# Nanobody design against a bacterial toxin 50 domain-containing protein

Target sequence: MIGARISNKQLRHIKDRQEWIQRGQGSYMESMDDAQKVLDAMHSGDANILGRTKQGHLVVEYDGVTGFNNNPVAGFTDQSTNVFMIKGTAKPSVVPTSPTWKQQ

Starting nanobody, numbered sequentially along the chain: QVQLVESGGGLVQAGGSLRLSCAASGSISSFDLMGWYRQAPGKQRELVAVILSDGTTVYADSVEGRSTISSDNAKNTVYLQLSSLKPEDTAVYYCNAKKRRRGGGRGADNYWGQGTQVTVSS

Modelled complex:
């Protein structure tokens, strides 16, 4: 049961927040509002559902929000994406991921 | 002009079971996913279960272990079997289908049914 409100853990994934910098400047969204929009779209059925990661995180696609994927091992920095993992259950956060993400 | 029609809702006692059906007016193999969402009065609509075109199923945590989604391509129908029903499962259940637009980045076309009421009494 994925909660309706984005948790404060989301700050780890908001650009230029101290929490994001301290976590190593990974994948990010530009605002908490953008994360909330993705979560709302997941709940309402406006987001497309692509599958789950091996860890069980729901993966969605929503064209109303652009996030940014950072994966330096794969050579991606600030890669625009409309694909997001929903991490957590009661206290969810939204983490951008590869725009070409595929169910394993 | 795809139409989705739900059926199988009704009144059931707690602990009971229902099978919901969603009949599509066109071939369901043309969709990237089909599934079920529900909305209780005064609450946000929420995911229940979806089945992807490759057969992968995704369940909300609230119904995992108590629901099974399946499809019958020959009948253009998707089913949701609900068991061990609880009063908190009371909601209008909506069938949904999505078809990703070709050409990238434009999202998906969304199709919704009219809904079928499920009421679980204690």
């Amino acid at each position: 049961m994925i909660g309706a409100r984005i948790s404060n853990k989301q700050l780890r994934h908001i650009k230029d927040r101290q929490e994001w910098i301290q976590r190593g400047q990974g994948s990010y969204m530009e605002s908490m509002d953008d994360a909330q929009k993705v979560l709302d779209a997941m709940h309402s059925g406006d987001a497309n559902i692509l599958g789950r990661t091996k860890q069980g995180h729901l993966v969605v696609e929503y064209d109303g929000v652009t996030g940014f994927n950072n994966n330096p091992v794969a050579g991606f920095t600030d890669q625009s994406t409309n694909v997001f993992m929903i991490k957590g259950t009661a206290k969810p956060s939204v983490v951008p991921t590869s725009p070409t993400w595929k169910q394993q | 002009q795809v139409q989705l029609v739900e059926s199988g809702g009704g009144l059931v006692q707690a602990g009971g079971s229902l099978r919901l059906s969603c009949a599509a007016s066109g071939s369901i193999s043309s969709f990237d996913l089909m599934g079920w969402y529900r909305q209780a009065p005064g609450k946000q609509r929420e995911l229940v279960a979806v089945i992807l075109s490759d057969g992968t199923t995704v369940y909300a945590d609230s119904v995992e272990g108590r629901s099974t989604i399946s499809s019958d391509n020959a009948k253009n129908t998707v089913y949701l079997q609900l068991s061990s029903l609880k009063p908190e499962d009371t909601a209008v259940y909506y069938c949904n289908a999505k078809k990703r637009r070709r050409g990238g980045g434009r999202g998906a076309d969304n199709y919704w049914g009219q809904g079928t009421q499920v009421t679980v009494s204690s």

All structures and binding outcomes here were computed, not measured.

## Round 1

Nanobody Asp32, in CDR1, had no stable contact with the target and was changed to Ser. The modelled interaction got stronger, and the mutation was kept. Ser32 only grazed target Asn48, but binder Leu52 now packed against target Leu50. Removing a charge may have let the neighbouring loops settle closer.

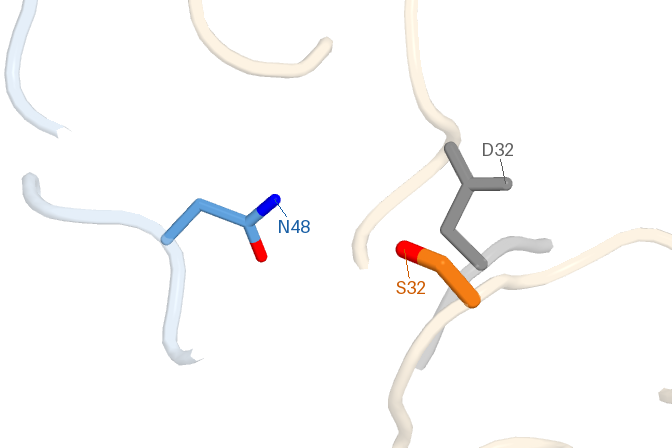
Asp32 to Ser near target Asn48, with the old side chain gray, the new one orange and target residues blue. Each close-up shows one of several predicted models, with close polar atoms joined by dashes; the discussion ignores those that don't recur across predictions.

## Round 2

Leu52 to Pro changed the CDR2 residue resting on target Leu50, and Arg106 to Ser changed a CDR3 residue brushing target Glu61 and Asp63. The pair was expected to hurt and was dropped. Pro52 had no lasting contact, and Ser106 only skimmed Asp63. Lost hydrophobic packing was a plausible cause, though either mutation could have contributed.

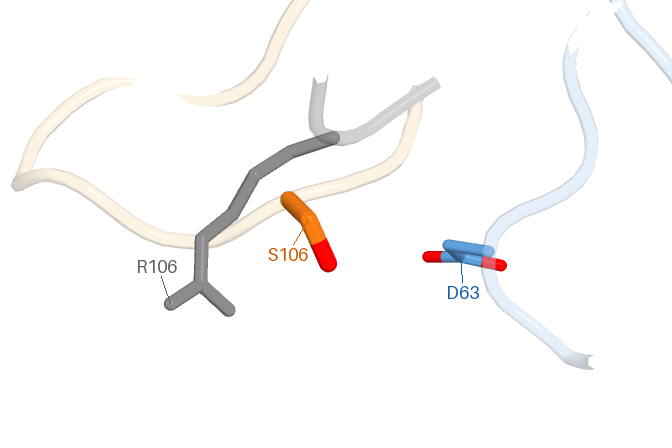
Arg106 to Ser, with target Asp63.

## Round 3

Leu33 (CDR1), which packed against target Ile49, became Gln, and Ala108 (CDR3), which had no regular contact, became Ser. The modelled interaction got much stronger, and both were carried forward.

Gln33 lay against target Asn48 and hydrogen-bonded to the Ile49 backbone, while Ser108 hydrogen-bonded to Asn48. Binder Asn110 lost its bond to the target Gly45 backbone. An exposed strand offers polar groups that Leu and Ala side chains cannot pair with, which probably explained the joint gain.

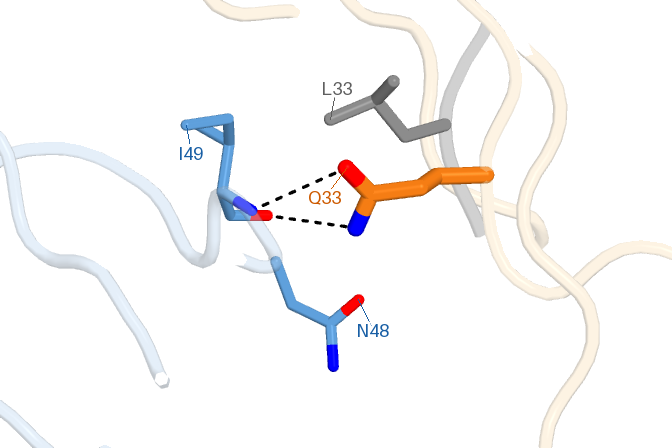
Leu33 to Gln, with target Asn48 and Ile49.

## Round 4

Tyr59 (CDR2), whose backbone hydrogen-bonded to target Arg52, was mutated to Glu. Arg106, by now hydrogen-bonded to target Asn82, was mutated to Lys. Together they were expected to help, and both joined the best design so far. Glu59 kept the backbone bond, while Lys106 merely brushed target Asp63. The contacts did not explain the gain.

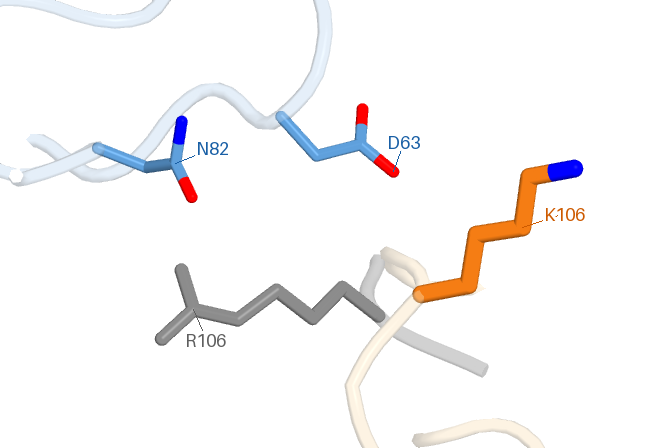
Arg106 to Lys, with target Asp63 and Asn82.

## Round 5

Leu52 to Ala shortened the side chain lying on target Leu50. The modelled interaction got weaker, so Leu stayed. Ala52 made no stable contact, and packing was also lost between binder Gln33 and target Asn48, and between binder Leu47 and target Leu58. A methyl group was probably too short to reach Leu50.

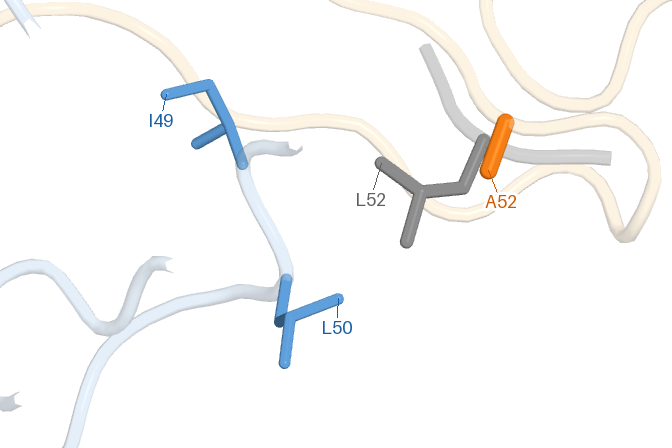
Leu52 to Ala, with target Ile49 and Leu50.

## Round 6

Lys98 (CDR3), which hydrogen-bonded to the target Gly45 backbone and packed against Asn48, became Asn. Lys106, at the edge of target Asp63, returned to Arg. This was expected to hurt considerably, and neither was kept.

Asn98 bonded to Asn48, Arg106 to the Asp63 backbone, and binder Asn110 to Gly45 and Asp46. However, binder Ser108 lost its bond to Asn48, and binder Tyr37 came off target Ser44. The new bonds apparently did not make up for those displaced, perhaps because Asn lacked the reach of Lys.

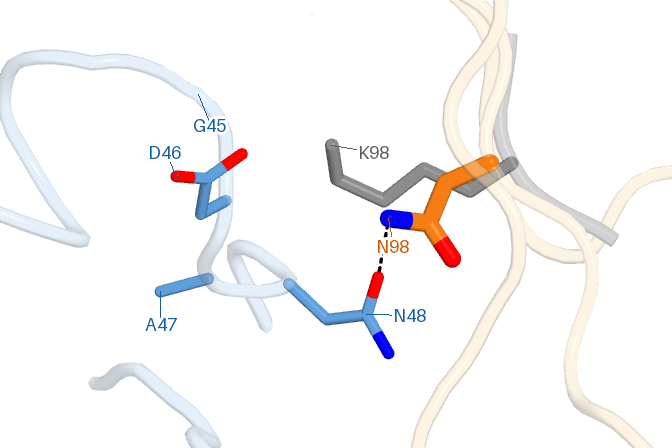
Lys98 to Asn, with target Gly45, Asp46, Ala47 and Asn48.

## Round 7

Gln33 to Thr altered the residue touching target Asn48 and the Ile49 backbone, while Arg100 to Pro altered the CDR3 salt-bridge partner of target Glu61. The modelled interaction weakened, and the pair was discarded. Thr33 scarcely reached Ile49, Pro100 had no steady partner, and framework packing on target Ala4 and Leu58 disappeared. Thr may have been too short, or proline may have constrained the loop.

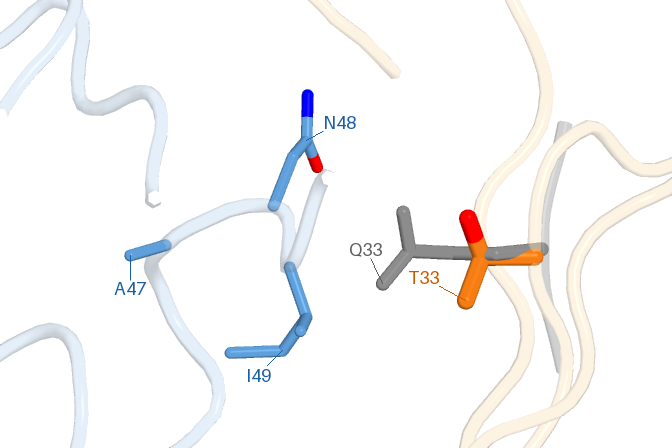
Gln33 to Thr, with target Ala47, Asn48 and Ile49.

## Round 8

Arg100, salt-bridged to target Glu61, became Ala, and Ser108, hydrogen-bonded to target Asn48, became Thr. The modelled interaction was essentially unchanged, so the best design so far stood. Thr108 kept the bond, as its hydroxyl allowed, while Ala100 lost the bridge. That bridge may have been worth little, as is common for charge pairs exposed to water.

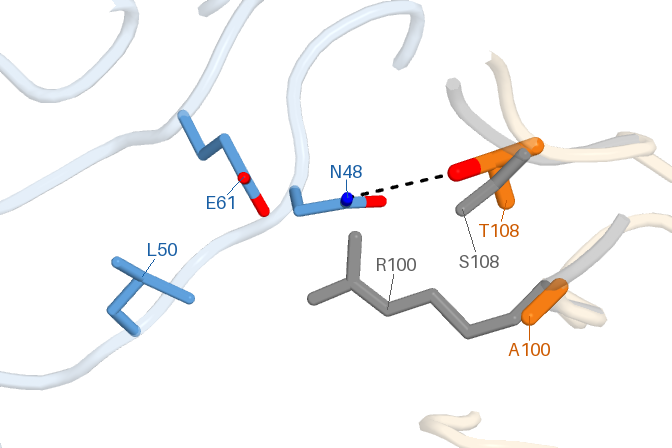
Ser108 to Thr and Arg100 to Ala, with target Asn48, Leu50 and Glu61.

## Round 9

Gln33, on target Asn48 and Ile49, was changed to Lys, and Lys106, grazing target Asp63, to Arg. The modelled interaction became far weaker, and both were rejected.

Lys33 bonded to the target Ala47 backbone instead, and Arg106 found no stable partner. Binder Lys98 lost its bond to Gly45, Tyr37 its packing on Ser44, and Arg100 its bridge to Glu61. A second positive charge near Lys98 may have disturbed the site, though Lys33 was not tested alone.

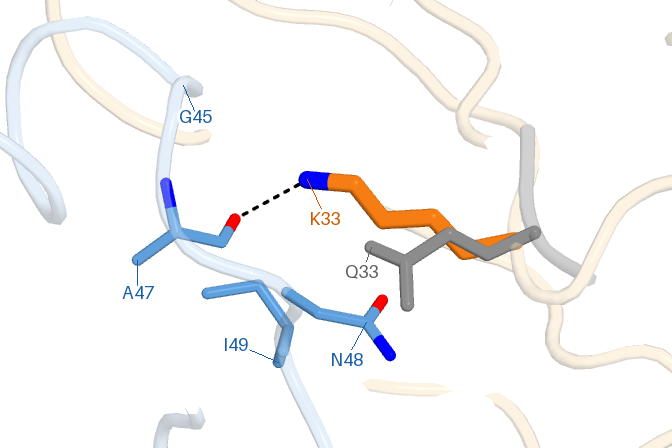
Gln33 to Lys, with target Gly45, Ala47, Asn48 and Ile49.

## Round 10

Thr56 (CDR2), lightly touching target Gln103, became Asn, and Glu59, backbone-bonded to target Arg52, reverted to Tyr. They were expected to make little difference and were not adopted. Asn56 grazed target Leu50 and Gln103, and Tyr59 held the same bond. Because that bond used the binder's main chain, the side chain at 59 probably mattered little.

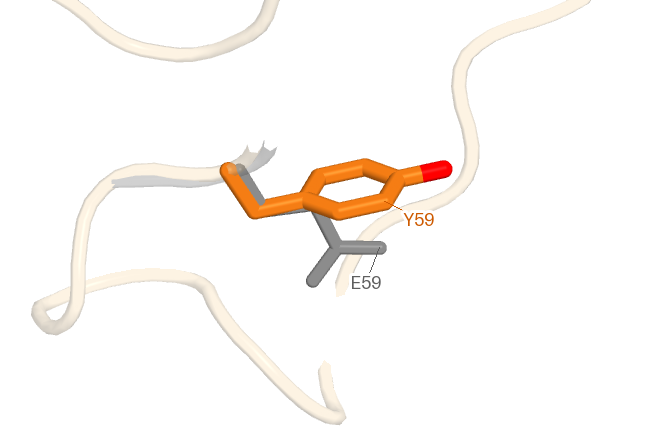
Glu59 to Tyr, with no target residue close enough to draw.

## Round 11

Leu52 to Met was combined with Arg100 to Asn, replacing the partners of target Leu50 and Glu61, respectively. The modelled interaction held about level, and neither was retained. Met52 still packed on Leu50, suggesting that another long hydrophobic side chain could serve. Asn100 lost the salt bridge, and framework contacts shifted from target Ala4 and Leu58 toward His43 and Met1.

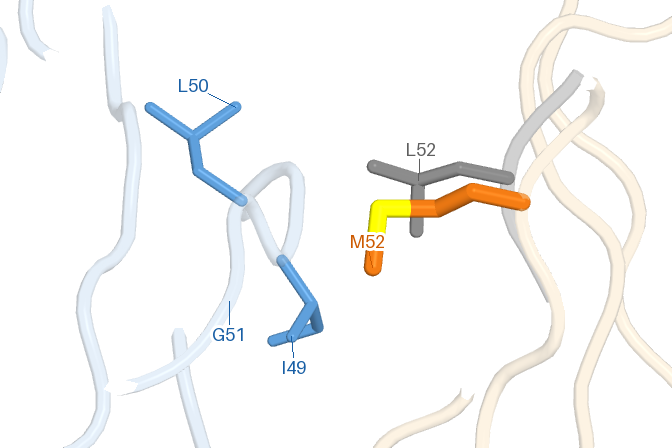
Leu52 to Met, with target Ile49, Leu50 and Gly51.

## Round 12

Thr56, at the fringe of target Gln103, became Ile, and Asn110 (CDR3), just touching target Gly45 and Asp46, became Tyr. The pair was expected neither to help nor to hurt and was left out. Ile56 packed against Gln103, Tyr110 packed on Asp46 and bonded to its backbone, and binder Lys98 gained packing on Ala47. These added contacts may have been too peripheral to matter.

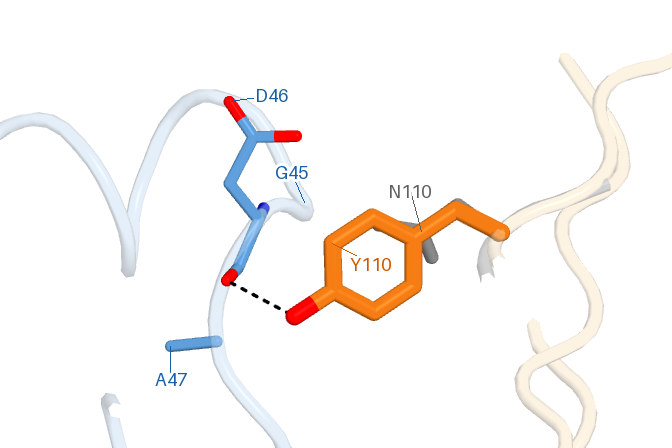
Asn110 to Tyr, with target Gly45, Asp46 and Ala47.

## Round 13

Ser108, hydrogen-bonded to target Asn48, was mutated to Arg. The modelled interaction stayed much the same, and Ser remained. Arg108 formed a salt bridge with target Asp63, and binder Asn110 bonded to Gly45 and Asp46, but binder Gly107 lost its backbone bond to Asp63. The loop seemed to trade one set of polar contacts for a comparable one.

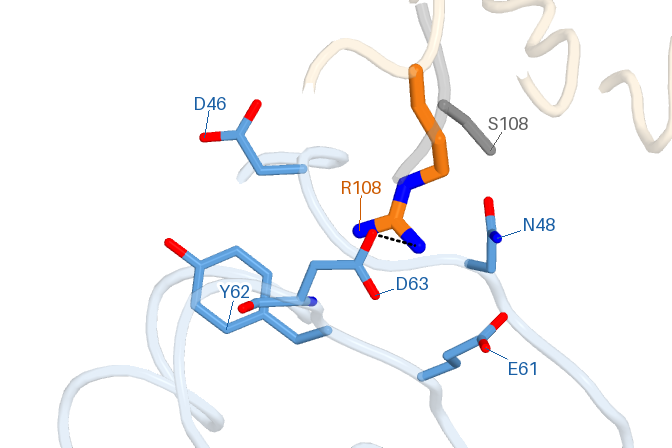
Ser108 to Arg, with target Asp46, Asn48, Glu61, Tyr62 and Asp63.

## Round 14

Lys98 to Val replaced the side chain that bonded to the target Gly45 backbone and lay along Asn48. This was expected to hurt badly and was rejected. The variant could not be placed reliably on the target, so its contacts were unknown. Val is short and cannot donate a side-chain hydrogen bond, which suggested that both the length and the amine of Lys mattered.

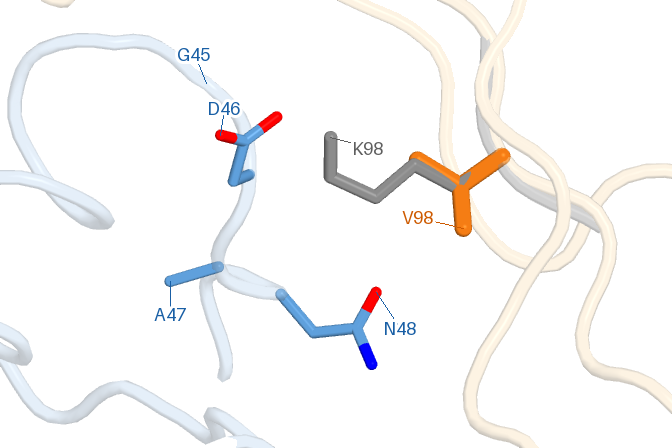
Lys98 to Val, laid onto the earlier design's pose, with target Gly45, Asp46, Ala47 and Asn48.

## Round 15

Gln33, against target Asn48 and Ile49, became Tyr, and Lys106, skimming target Asp63, became Asp. The modelled interaction weakened sharply, and both were dropped. Tyr33 still packed on Asn48 but bonded to the Ala47 backbone in place of Ile49. Asp106 had no lasting contact, and binder Gly107 lost its bond to Asp63. The ring's bulk, repulsion between the aspartates, or both could have been responsible.

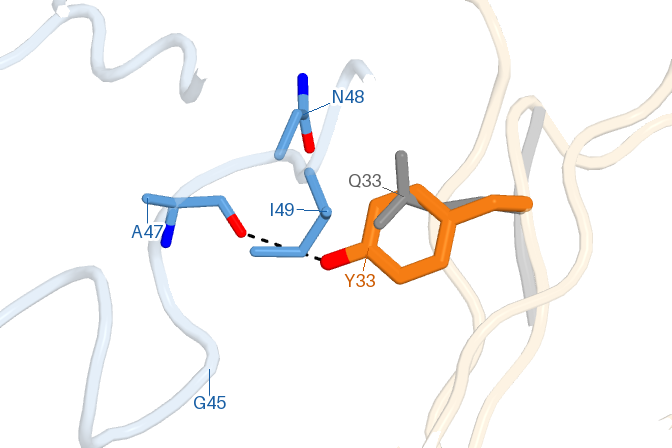
Gln33 to Tyr, with target Gly45, Ala47, Asn48 and Ile49.

## Round 16

Gln33, packed on target Asn48 and bonded to the Ile49 backbone, was changed to His alone. The mutation was expected to hurt a great deal, so Gln stayed. His33 preserved both interactions, leaving the loss unexplained by contacts. A rigid ring may have made them with poorer geometry than the flexible amide.

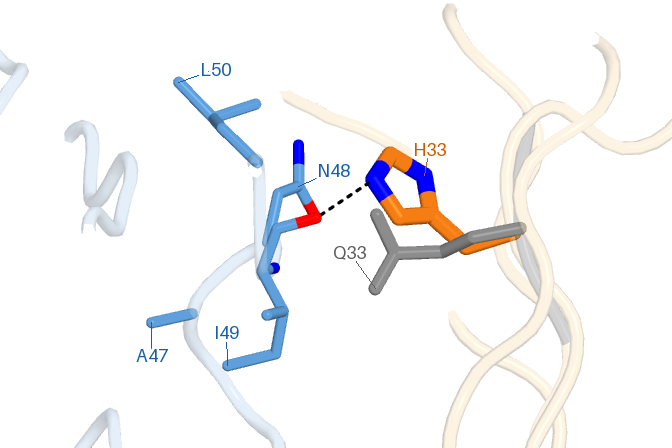
Gln33 to His, with target Ala47, Asn48, Ile49 and Leu50.

## Round 17

Thr56 to Arg and Asn96 to Gln (CDR3) lengthened residues that grazed target Gln103 and Gly45, respectively. The modelled interaction hardly changed, and the pair was not carried forward.

Arg56 bonded to Gln103 and the target Leu50 backbone, Gln96 to the Gly45 backbone, and binder Lys98 to the Ala47 backbone. Meanwhile, binder Gln33 lost its packing on Asn48, and binder Leu47 came away from Ile49 and Leu58. The gains and losses may have cancelled.

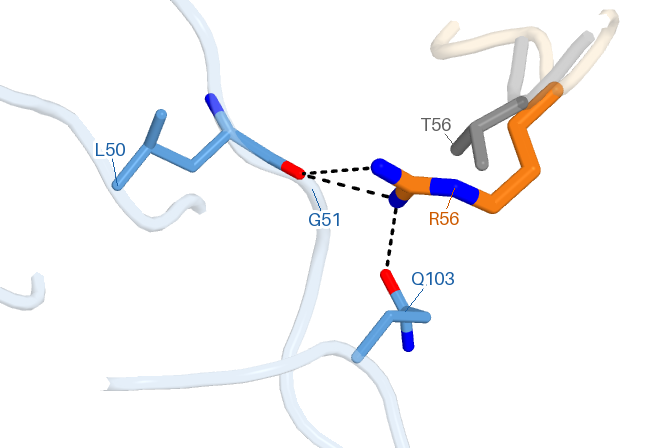
Thr56 to Arg, with target Leu50, Gly51 and Gln103.

## Round 18

Val58 (CDR2), packed on target Ile49 and Gly51, became Asp, and Asn96, brushing target Gly45, became Ser. The modelled interaction got much weaker, and both were discarded.

Asp58 formed a salt bridge with target Arg52, while Ser96 had no stable contact. Binder Leu47 and Leu52 lost their packing on target Leu58 and Leu50, and binder Glu59 lost its backbone bond to Arg52. A charge in this hydrophobic patch was the likelier cause, although it was not isolated.

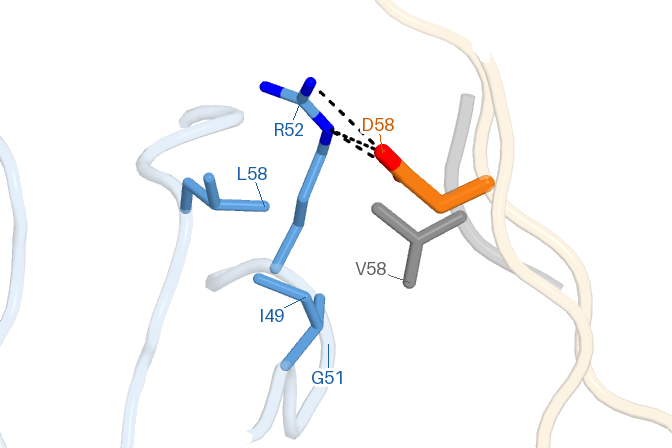
Val58 to Asp, with target Ile49, Gly51, Arg52 and Leu58.

## Final design and what the target wants

The best design overall came from round 4 and carried Asp32 to Ser, Leu33 to Gln, Tyr59 to Glu, Arg106 to Lys and Ala108 to Ser. Its modelled interaction was much stronger than that of the starting nanobody, and its interface was predicted with confidence.

Final sequence: QVQLVESGGGLVQAGGSLRLSCAASGSISSFSQMGWYRQAPGKQRELVAVILSDGTTVEADSVEGRSTISSDNAKNTVYLQLSSLKPEDTAVYYCNAKKRRRGGGKGSDNYWGQGTQVTVSS

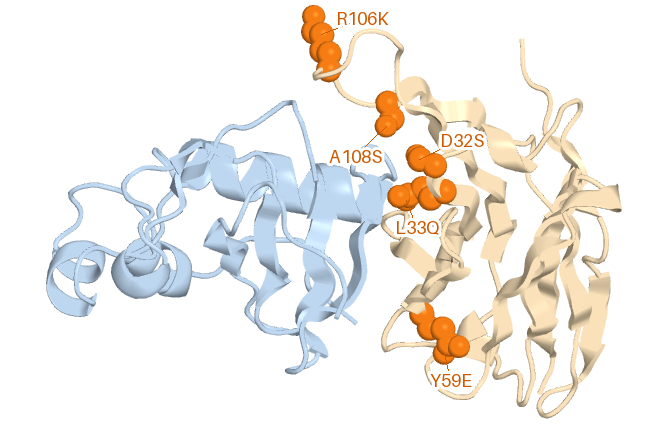
The final complex, with the target pale blue, the binder pale orange and side chains differing from the start as orange spheres.

The predictions favored long, flexible polar side chains along target Gly45 to Ile49, specifically binder Gln33 and Lys98. They also favored hydrophobic cover over target Ile49, Leu50, Gly51 and Leu58, supplied by binder Leu47, Val50, Val58 and Leu or Met at 52. Framework Tyr37, Arg45 and Trp112 lay against target Ser44, and framework Asp61 paired with target Arg52, though none was varied.

Ser was preferred to Asp at binder position 32, and Ser, Thr or Arg at 108 each found a polar partner. Positions 56, 59, 100 and 110 appeared tolerant, and extra hydrogen bonds or salt bridges did not reliably help. The predictions argued against replacing Gln33 or Lys98, shortening Leu52 and, less certainly, placing a charge at 58.